# Side-chain changes in a nanobody modelled against a UPF0033 domain

The binder covered a largely helical surface of a UPF0033 domain-containing protein from Gammaproteobacteria, where hydrophobic side chains lie among polar and charged ones. All structures and binding effects described here were computed, and none was measured.

Target sequence: MECDIELDATGLLCPEPVMLLHEKMPDMESGAVLKVRATDPSTTRDIPQFCRFLGHTLLEQHEEDKAFIYFIQKA

Starting nanobody sequence: QVQLVESGGGVVQTGDSLMLSCTVSGHTDSDDIDGWFRQTPRKQREFVAAIYLPFNLRIYGNSVKGRFTVSRDNAKNMVYLRMNSLKPEDTAVYFCAVEGVSPYEEGGEEWVLYWGQGTQVTVSS

Computed backbone of the complex, before any changes:
Amino acid sequence: MECDIELDATGLLCPEPVMLLHEKMPDMESGAVLKVRATDPSTTRDIPQFCRFLGHTLLEQHEEDKAFIYFIQKA
Amino acid sequence: QVQLVESGGGVVQTGDSLMLSCTVSGHTDSDDIDGWFRQTPRKQREFVAAIYLPFNLRIYGNSVKGRFTVSRDNAKNMVYLRMNSLKPEDTAVYFCAVEGVSPYEEGGEEWVLYWGQGTQVTVSS
Repeated sequence: MECDIELDATGLLCPEPVMLLHEKMPDMESGAVLKVRATDPSTTRDIPQFCRFLGHTLLEQHEEDKAFIYFIQKA
Repeated sequence: QVQLVESGGGVVQTGDSLMLSCTVSGHTDSDDIDGWFRQTPRKQREFVAAIYLPFNLRIYGNSVKGRFTVSRDNAKNMVYLRMNSLKPEDTAVYFCAVEGVSPYEEGGEEWVLYWGQGTQVTVSS
């Protein structure tokens, strides 16, 4: 899946991946797609929750090379 | 089942402080994030602040960062928003919000945002 911006959250532990999302996404335009790569398993709960609470769309979530990949469309 | 009641709104002047309260009643199995949004007639609902309970992480919208503080009293099951250095542009209806799982538990779970009815804050110049 194509994305407009990438965010590397590998090696970070909860809550740091969510903190990065909150700091990065306000700079994005509505409809832009962010790809997030994370290694903390807690992100499989935390990132969908972040998206639901703030109204962003989680387009895709999968595992690749011992990492968790998320594609998030800015509301 | 889940009910949110905001209080503490009112009319204040530029530069004043105000504290909003939200009483959360009912039970959600996954109440991990509580927060505040605000609404004016001309704009979409804007994120103000939230607290992510598992790690006591507080997040803020850019327009209020440094001026507002969100907190929670777990014993009283209340969420607070302390608003300092208020500006006319902070005038809005403020809504308390909680994310949880739907009270309908048969065969599936559905994540929902529970909303209060709102409290008006008006900041005069």

Numbering is sequential along each chain and follows no antibody convention. Each step altered the incumbent, the best design up to that point, and was judged against it.

At the outset, binder residues I33, F37, F47, A50, A97 and L113 gathered around target F53. In the binder's CDR2, F55 lay against target loop residues C14 and P15, L57 against M19, and I59 against H22. Binder D32 and E99 formed salt bridges with target R45 and R52, respectively.

## The helical face around target F53

Step 1, G35→R + I59→R + E99→Q + L113→V, ranked lower than the starting design. The variant could not be placed reliably, so only its former contacts are known. Binder G35 had grazed target F53 and L113 had rested on it, I59 had met H22, and E99 had paired with R52. A long, charged arginine in place of glycine may have crowded the aromatic ring, but no change was tested alone.

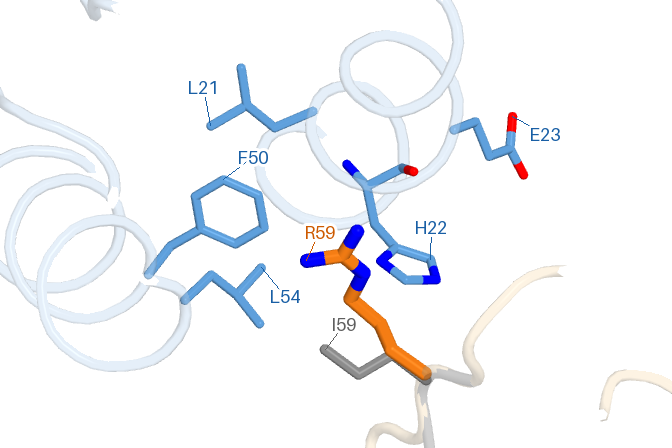
I59→R near target H22 and F50, with the variant laid onto the earlier pose (old side chain gray, new one orange, target residues blue). In every panel, a dashed line is a polar contact in that particular model; the description keeps to bonds found in a majority of the models.

In step 2, I33→A + Y52→F + A97→V + E99→Q left the ranking essentially unchanged, and the starting design was retained. Binder A33 kept target F53 but no longer reached Q49, and V97 also stayed against F53. Lacking the tyrosine hydroxyl, F52 gave up a hydrogen bond to target D46 and settled against Q49, F50 and F53. Neutral Q99 lost the salt bridge to R52. New nonpolar contacts may have offset the lost polar ones.

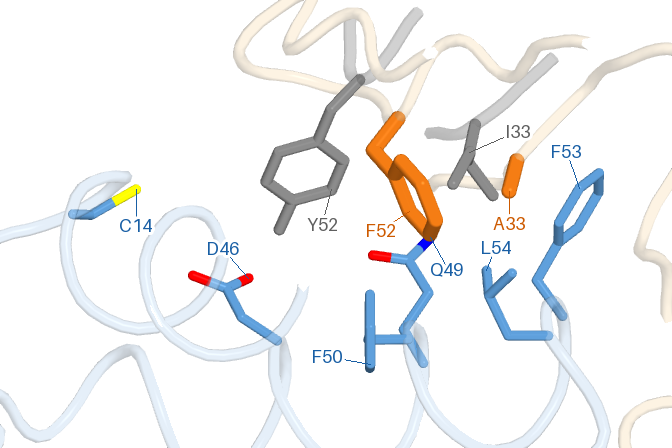
Y52→F and I33→A beside target D46, Q49, F50 and F53.

I33→T + A50→Q + E99→D + L113→R, in step 3, was predicted to destabilize the complex severely, and no dependable pose emerged. Binder I33, A50 and L113 had all touched target F53, and each became polar or charged, while aspartate shortened the acid that had reached R52. The loss of a hydrophobic setting for F53 is a plausible cause.

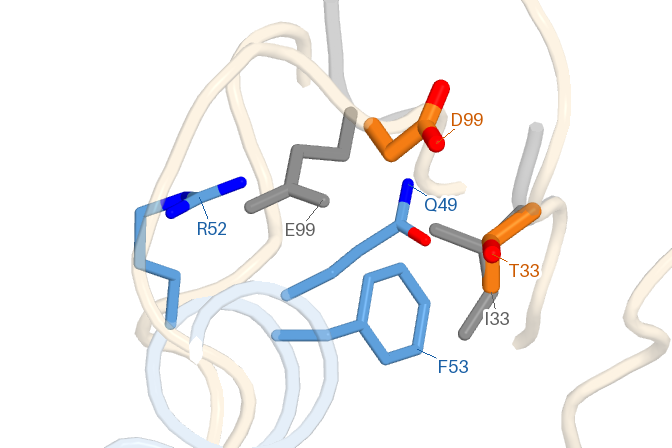
E99→D and I33→T near target Q49, R52 and F53, with the variant laid onto the earlier pose.

## CDR2, the target loop and neighbouring contacts

Step 4 introduced P54→R + L57→F, which outperformed the starting design in silico and became the incumbent. Binder P54 had made no lasting contact, whereas R54 formed a salt bridge with target D46 and a hydrogen bond with Q49, despite lying against the like-charged R45. F57 preserved the contact with target M19. Nearby, binder Y52 gained a hydrogen bond to target H22 as Y60 lost its backbone bond there. The arginine's new interactions could explain the gain, although the two changes were not separated.

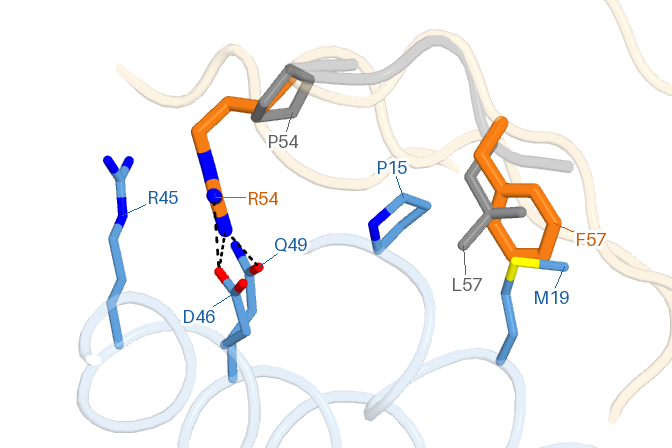
L57→F and P54→R with target P15, M19, R45, D46 and Q49.

With I33→V + Y52→T + F55→W + I59→V, step 5 ranked far lower. No trustworthy pose was obtained. Smaller side chains had replaced those touching target Q49 and F53 (binder I33), V18 and H22 (Y52), and H22 (I59), while a larger ring replaced F55 beside C14, P15 and D46. Together these changes may have spoiled the shape match.

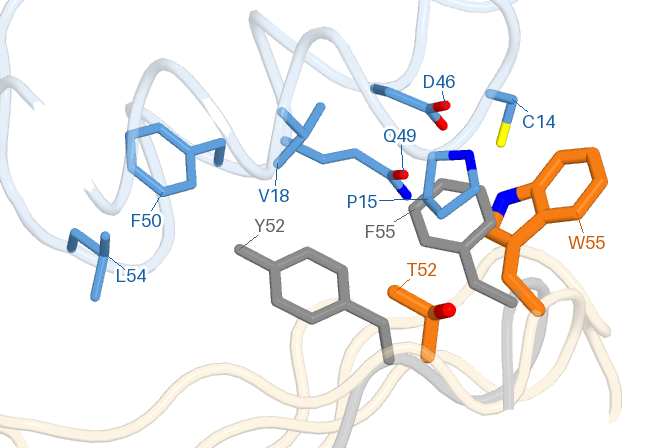
F55→W and Y52→T near target C14, P15, V18 and D46.

The pair I59→A + W111→E underperformed in silico in step 6. Binder W111 had lain against target R52, but the glutamate found no stable partner despite its complementary charge. The nanobody shifted, bringing A59 to target F53 instead of H22. Binder D29 and D32 gained salt bridges with target R45 and R52, while framework F37 left F53 and F47 left H22 and L54. The new ion pairs apparently did not make up for the lost packing.

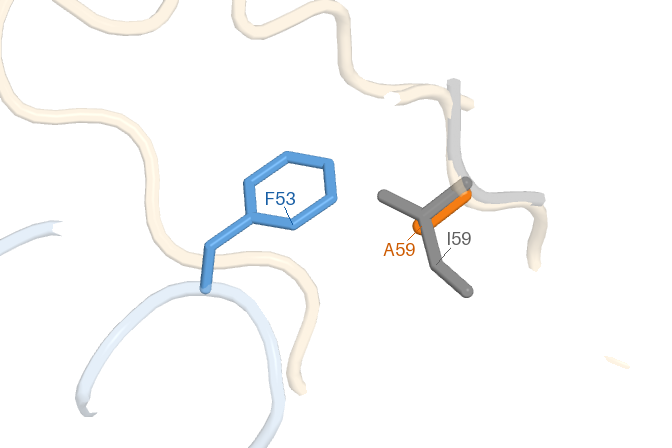
I59→A beside target F53, with the old binder laid onto the new pose.

Step 7 made the single change F55→Y, which was predicted to stabilize the complex and was carried forward. The ring kept its contacts with target C14, P15 and D46 and added a hydrogen bond to D46, while binder R54 lost its salt bridge to that residue. Tyrosine probably suits this spot because it can cover the nonpolar loop and offer a hydroxyl to the adjacent carboxylate.

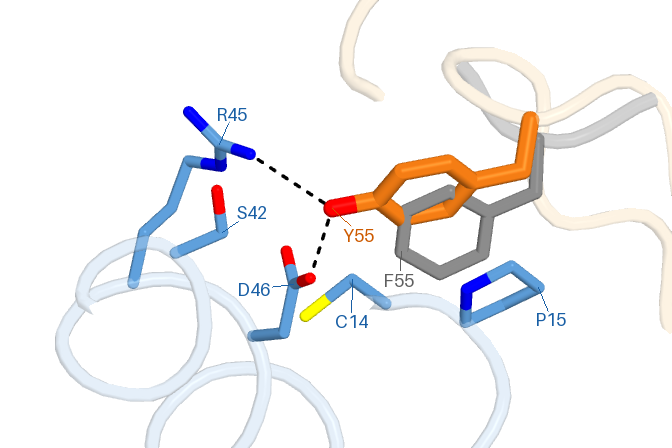
F55→Y with target C14, P15, S42, R45 and D46.

In step 8, Y55→R + W111→D ranked far below the incumbent, and the binder's position became uncertain. Charged residues had replaced both the ring covering target C14 and P15 and the ring against R52. Although they could in principle pair with target D46 and R52, they seem to have been poor substitutes for broad aromatic surfaces.

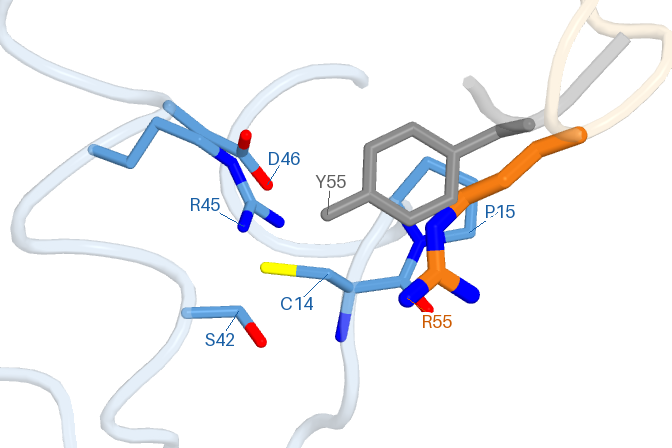
Y55→R near target C14, P15, R45 and D46, with the variant laid onto the earlier pose.

## CDR3 and the adjoining CDR2 surface

S102→E, tested alone in step 9, ranked higher and entered the incumbent. Neither serine nor glutamate at this CDR3 position touched the target consistently, so the contacts do not explain the gain.

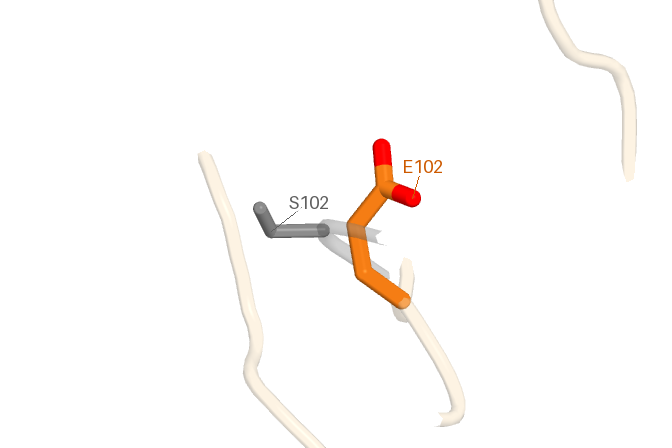
S102→E with the old binder laid onto the new pose and no target residue close enough to be drawn.

Step 10 combined Y55→R + I59→H and underperformed in silico by a wide margin. Binder H59 maintained the contact with target H22. R55 still touched target C14 and formed a salt bridge with D46, but it lost P15 and brought a positive charge close to R45. Repulsion and poorer coverage of the loop would fit the results of both R55 variants, though each carried a second change.

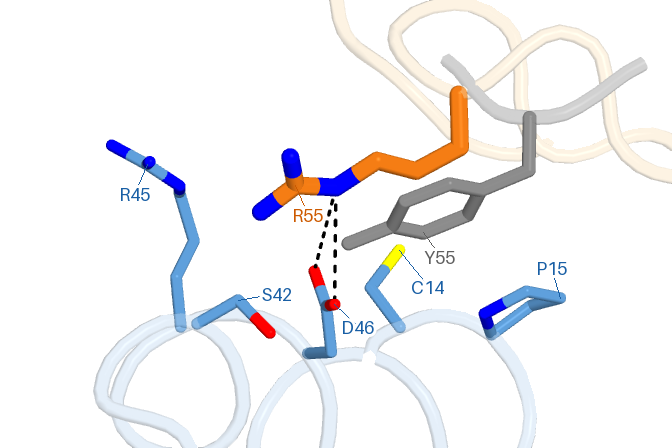
Y55→R beside target C14, P15, R45 and D46.

A large destabilization of the complex was predicted for step 11, Y52→V + F57→M + I59→A + E99→Y. The pose moved. Binder V52 traded target V18 and H22 for P15 and M19, M57 exchanged P15 for E16 while keeping M19, and A59 only brushed H22 and its neighbours. Y99 gave up the salt bridge with target R52 and hydrogen-bonded to D46, and binder A50 lost F53. Trimming CDR2 while enlarging position 99 may have unseated the binder.

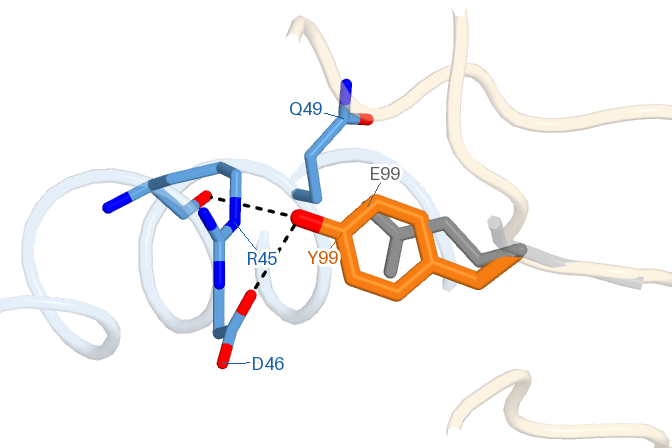
E99→Y near target R45, D46 and Q49, with the old binder laid onto the new pose.

Step 12, Y52→I + F57→L + E99→T + E105→D, outperformed the incumbent in silico and replaced it. Binder I52 lost target H22 and only skimmed V18, but Y60 regained its backbone hydrogen bond to H22. The restored L57 covered P15 and M19, as F57 had. T99 surrendered the salt bridge to R52, instead hydrogen-bonding to Q49 and touching F53, while W111 gained P48 and a backbone hydrogen bond with R52. Position 105 remained out of steady contact. Compact, partly nonpolar threonine may have let CDR3 sit more snugly, but the gain belongs to the whole set.

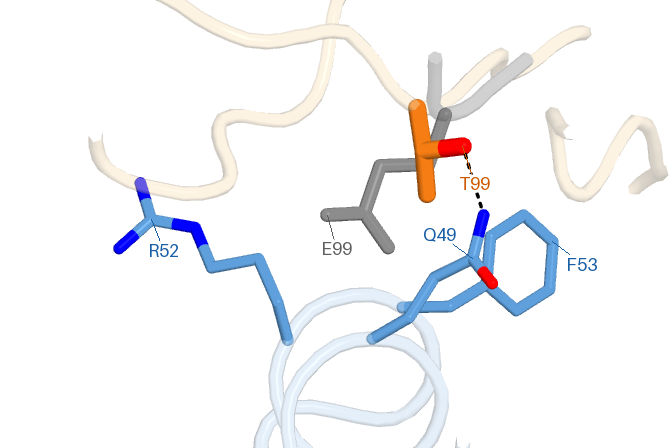
E99→T with target Q49, R52 and F53.

G100→S ranked lower in step 13. Neither residue engaged the target steadily, and binder A97 and L113 actually gained contacts with target F53 and R52, respectively. The contacts thus leave the loss unexplained, although the loop may rely on glycine's backbone flexibility.

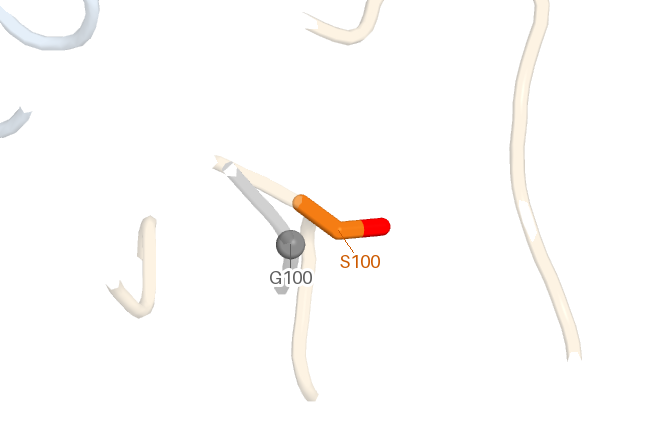
G100→S, with no target residue close enough to be drawn.

In step 14, P103→R ranked about level with the incumbent and was not adopted. This CDR3 position had no persistent target partner before or after, consistent with its tolerance of a very different side chain.

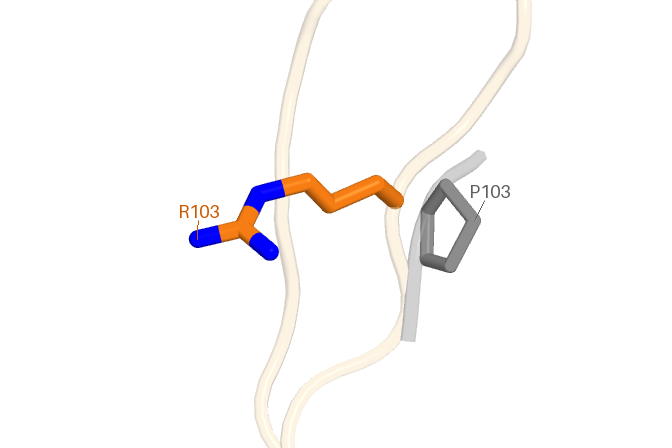
P103→R, with no target residue near enough to be shown.

## CDR1 beside target Q49 and F53

The conservative change D34→E, in step 15, was predicted to destabilize the complex strongly. Both acids made only glancing contact with target F53, so the interface offers no clear explanation. The extra methylene might have disturbed the binder's own loop.

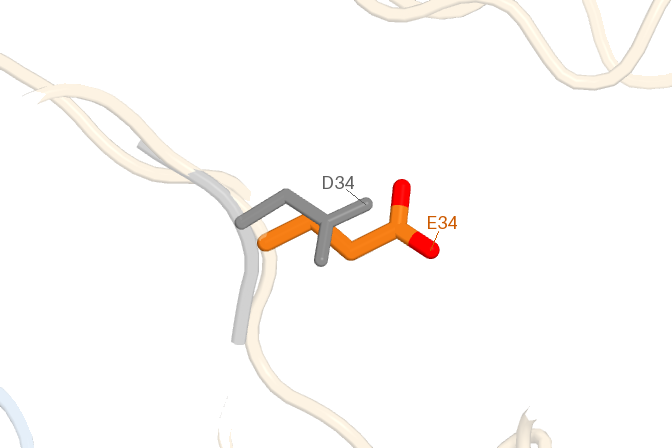
D34→E, with no target residue within drawing range.

Step 16, I33→N, ranked much lower than the incumbent. Asparagine still touched target Q49 and F53, and binder R54 recovered its salt bridge with D46. Because the variant with alanine here had held its rank, the likelier problem was a polar amide against the F53 ring rather than the loss of bulk.

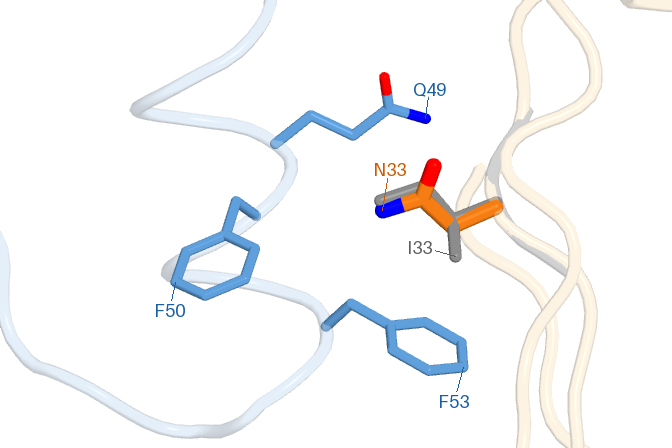
I33→N beside target Q49, F50 and F53.

## The resulting interface

The best design was that of step 12, which ranked far higher than the start and had a confidently predicted interface. It carried Y52→I + P54→R + F55→Y + E99→T + S102→E + E105→D, with position 57 back to leucine.

Final nanobody sequence: QVQLVESGGGVVQTGDSLMLSCTVSGHTDSDDIDGWFRQTPRKQREFVAAIILRYNLRIYGNSVKGRFTVSRDNAKNMVYLRMNSLKPEDTAVYFCAVTGVEPYDEGGEEWVLYWGQGTQVTVSS

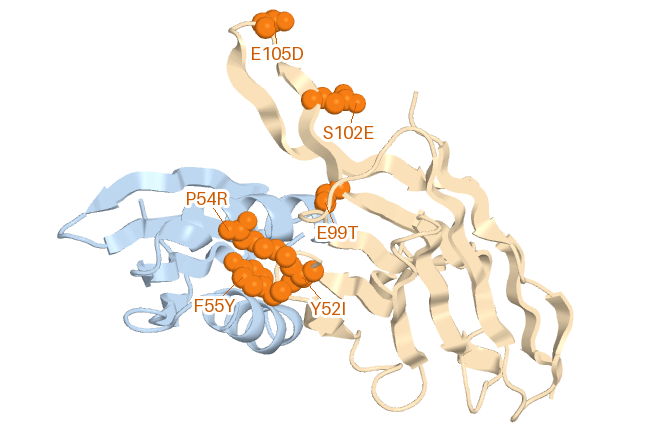
The whole final complex, with the target pale blue, the binder pale orange and side chains that differ from the start as orange spheres.

The predictions favor a largely nonpolar cradle for target F53, supplied here by binder I33, F37, F47, A50 and L113. At the target's C14–P15 loop, they favor a tyrosine at binder position 55 that also hydrogen-bonds to D46. Hydrophobic L57 and I59 suited target M19 and H22, and W111 lay across R45, P48, Q49 and R52, although none of these binder positions was changed alone. Polar contacts completed the interface, with binder D31 paired with target R45, T99 bonded to Q49 and the Y60 backbone bonded to H22. R54 was retained, but its salt bridge to D46 proved dispensable, as did the one from position 99 to R52.

The models argue against a polar residue at binder position 33, against lengthening D34 and against replacing G100 with serine. Less directly, they disfavor shrinking I59 or exchanging Y55 and W111 for charged residues. Overall, they favored close nonpolar packing with well-placed hydrogen bonds over additional salt bridges.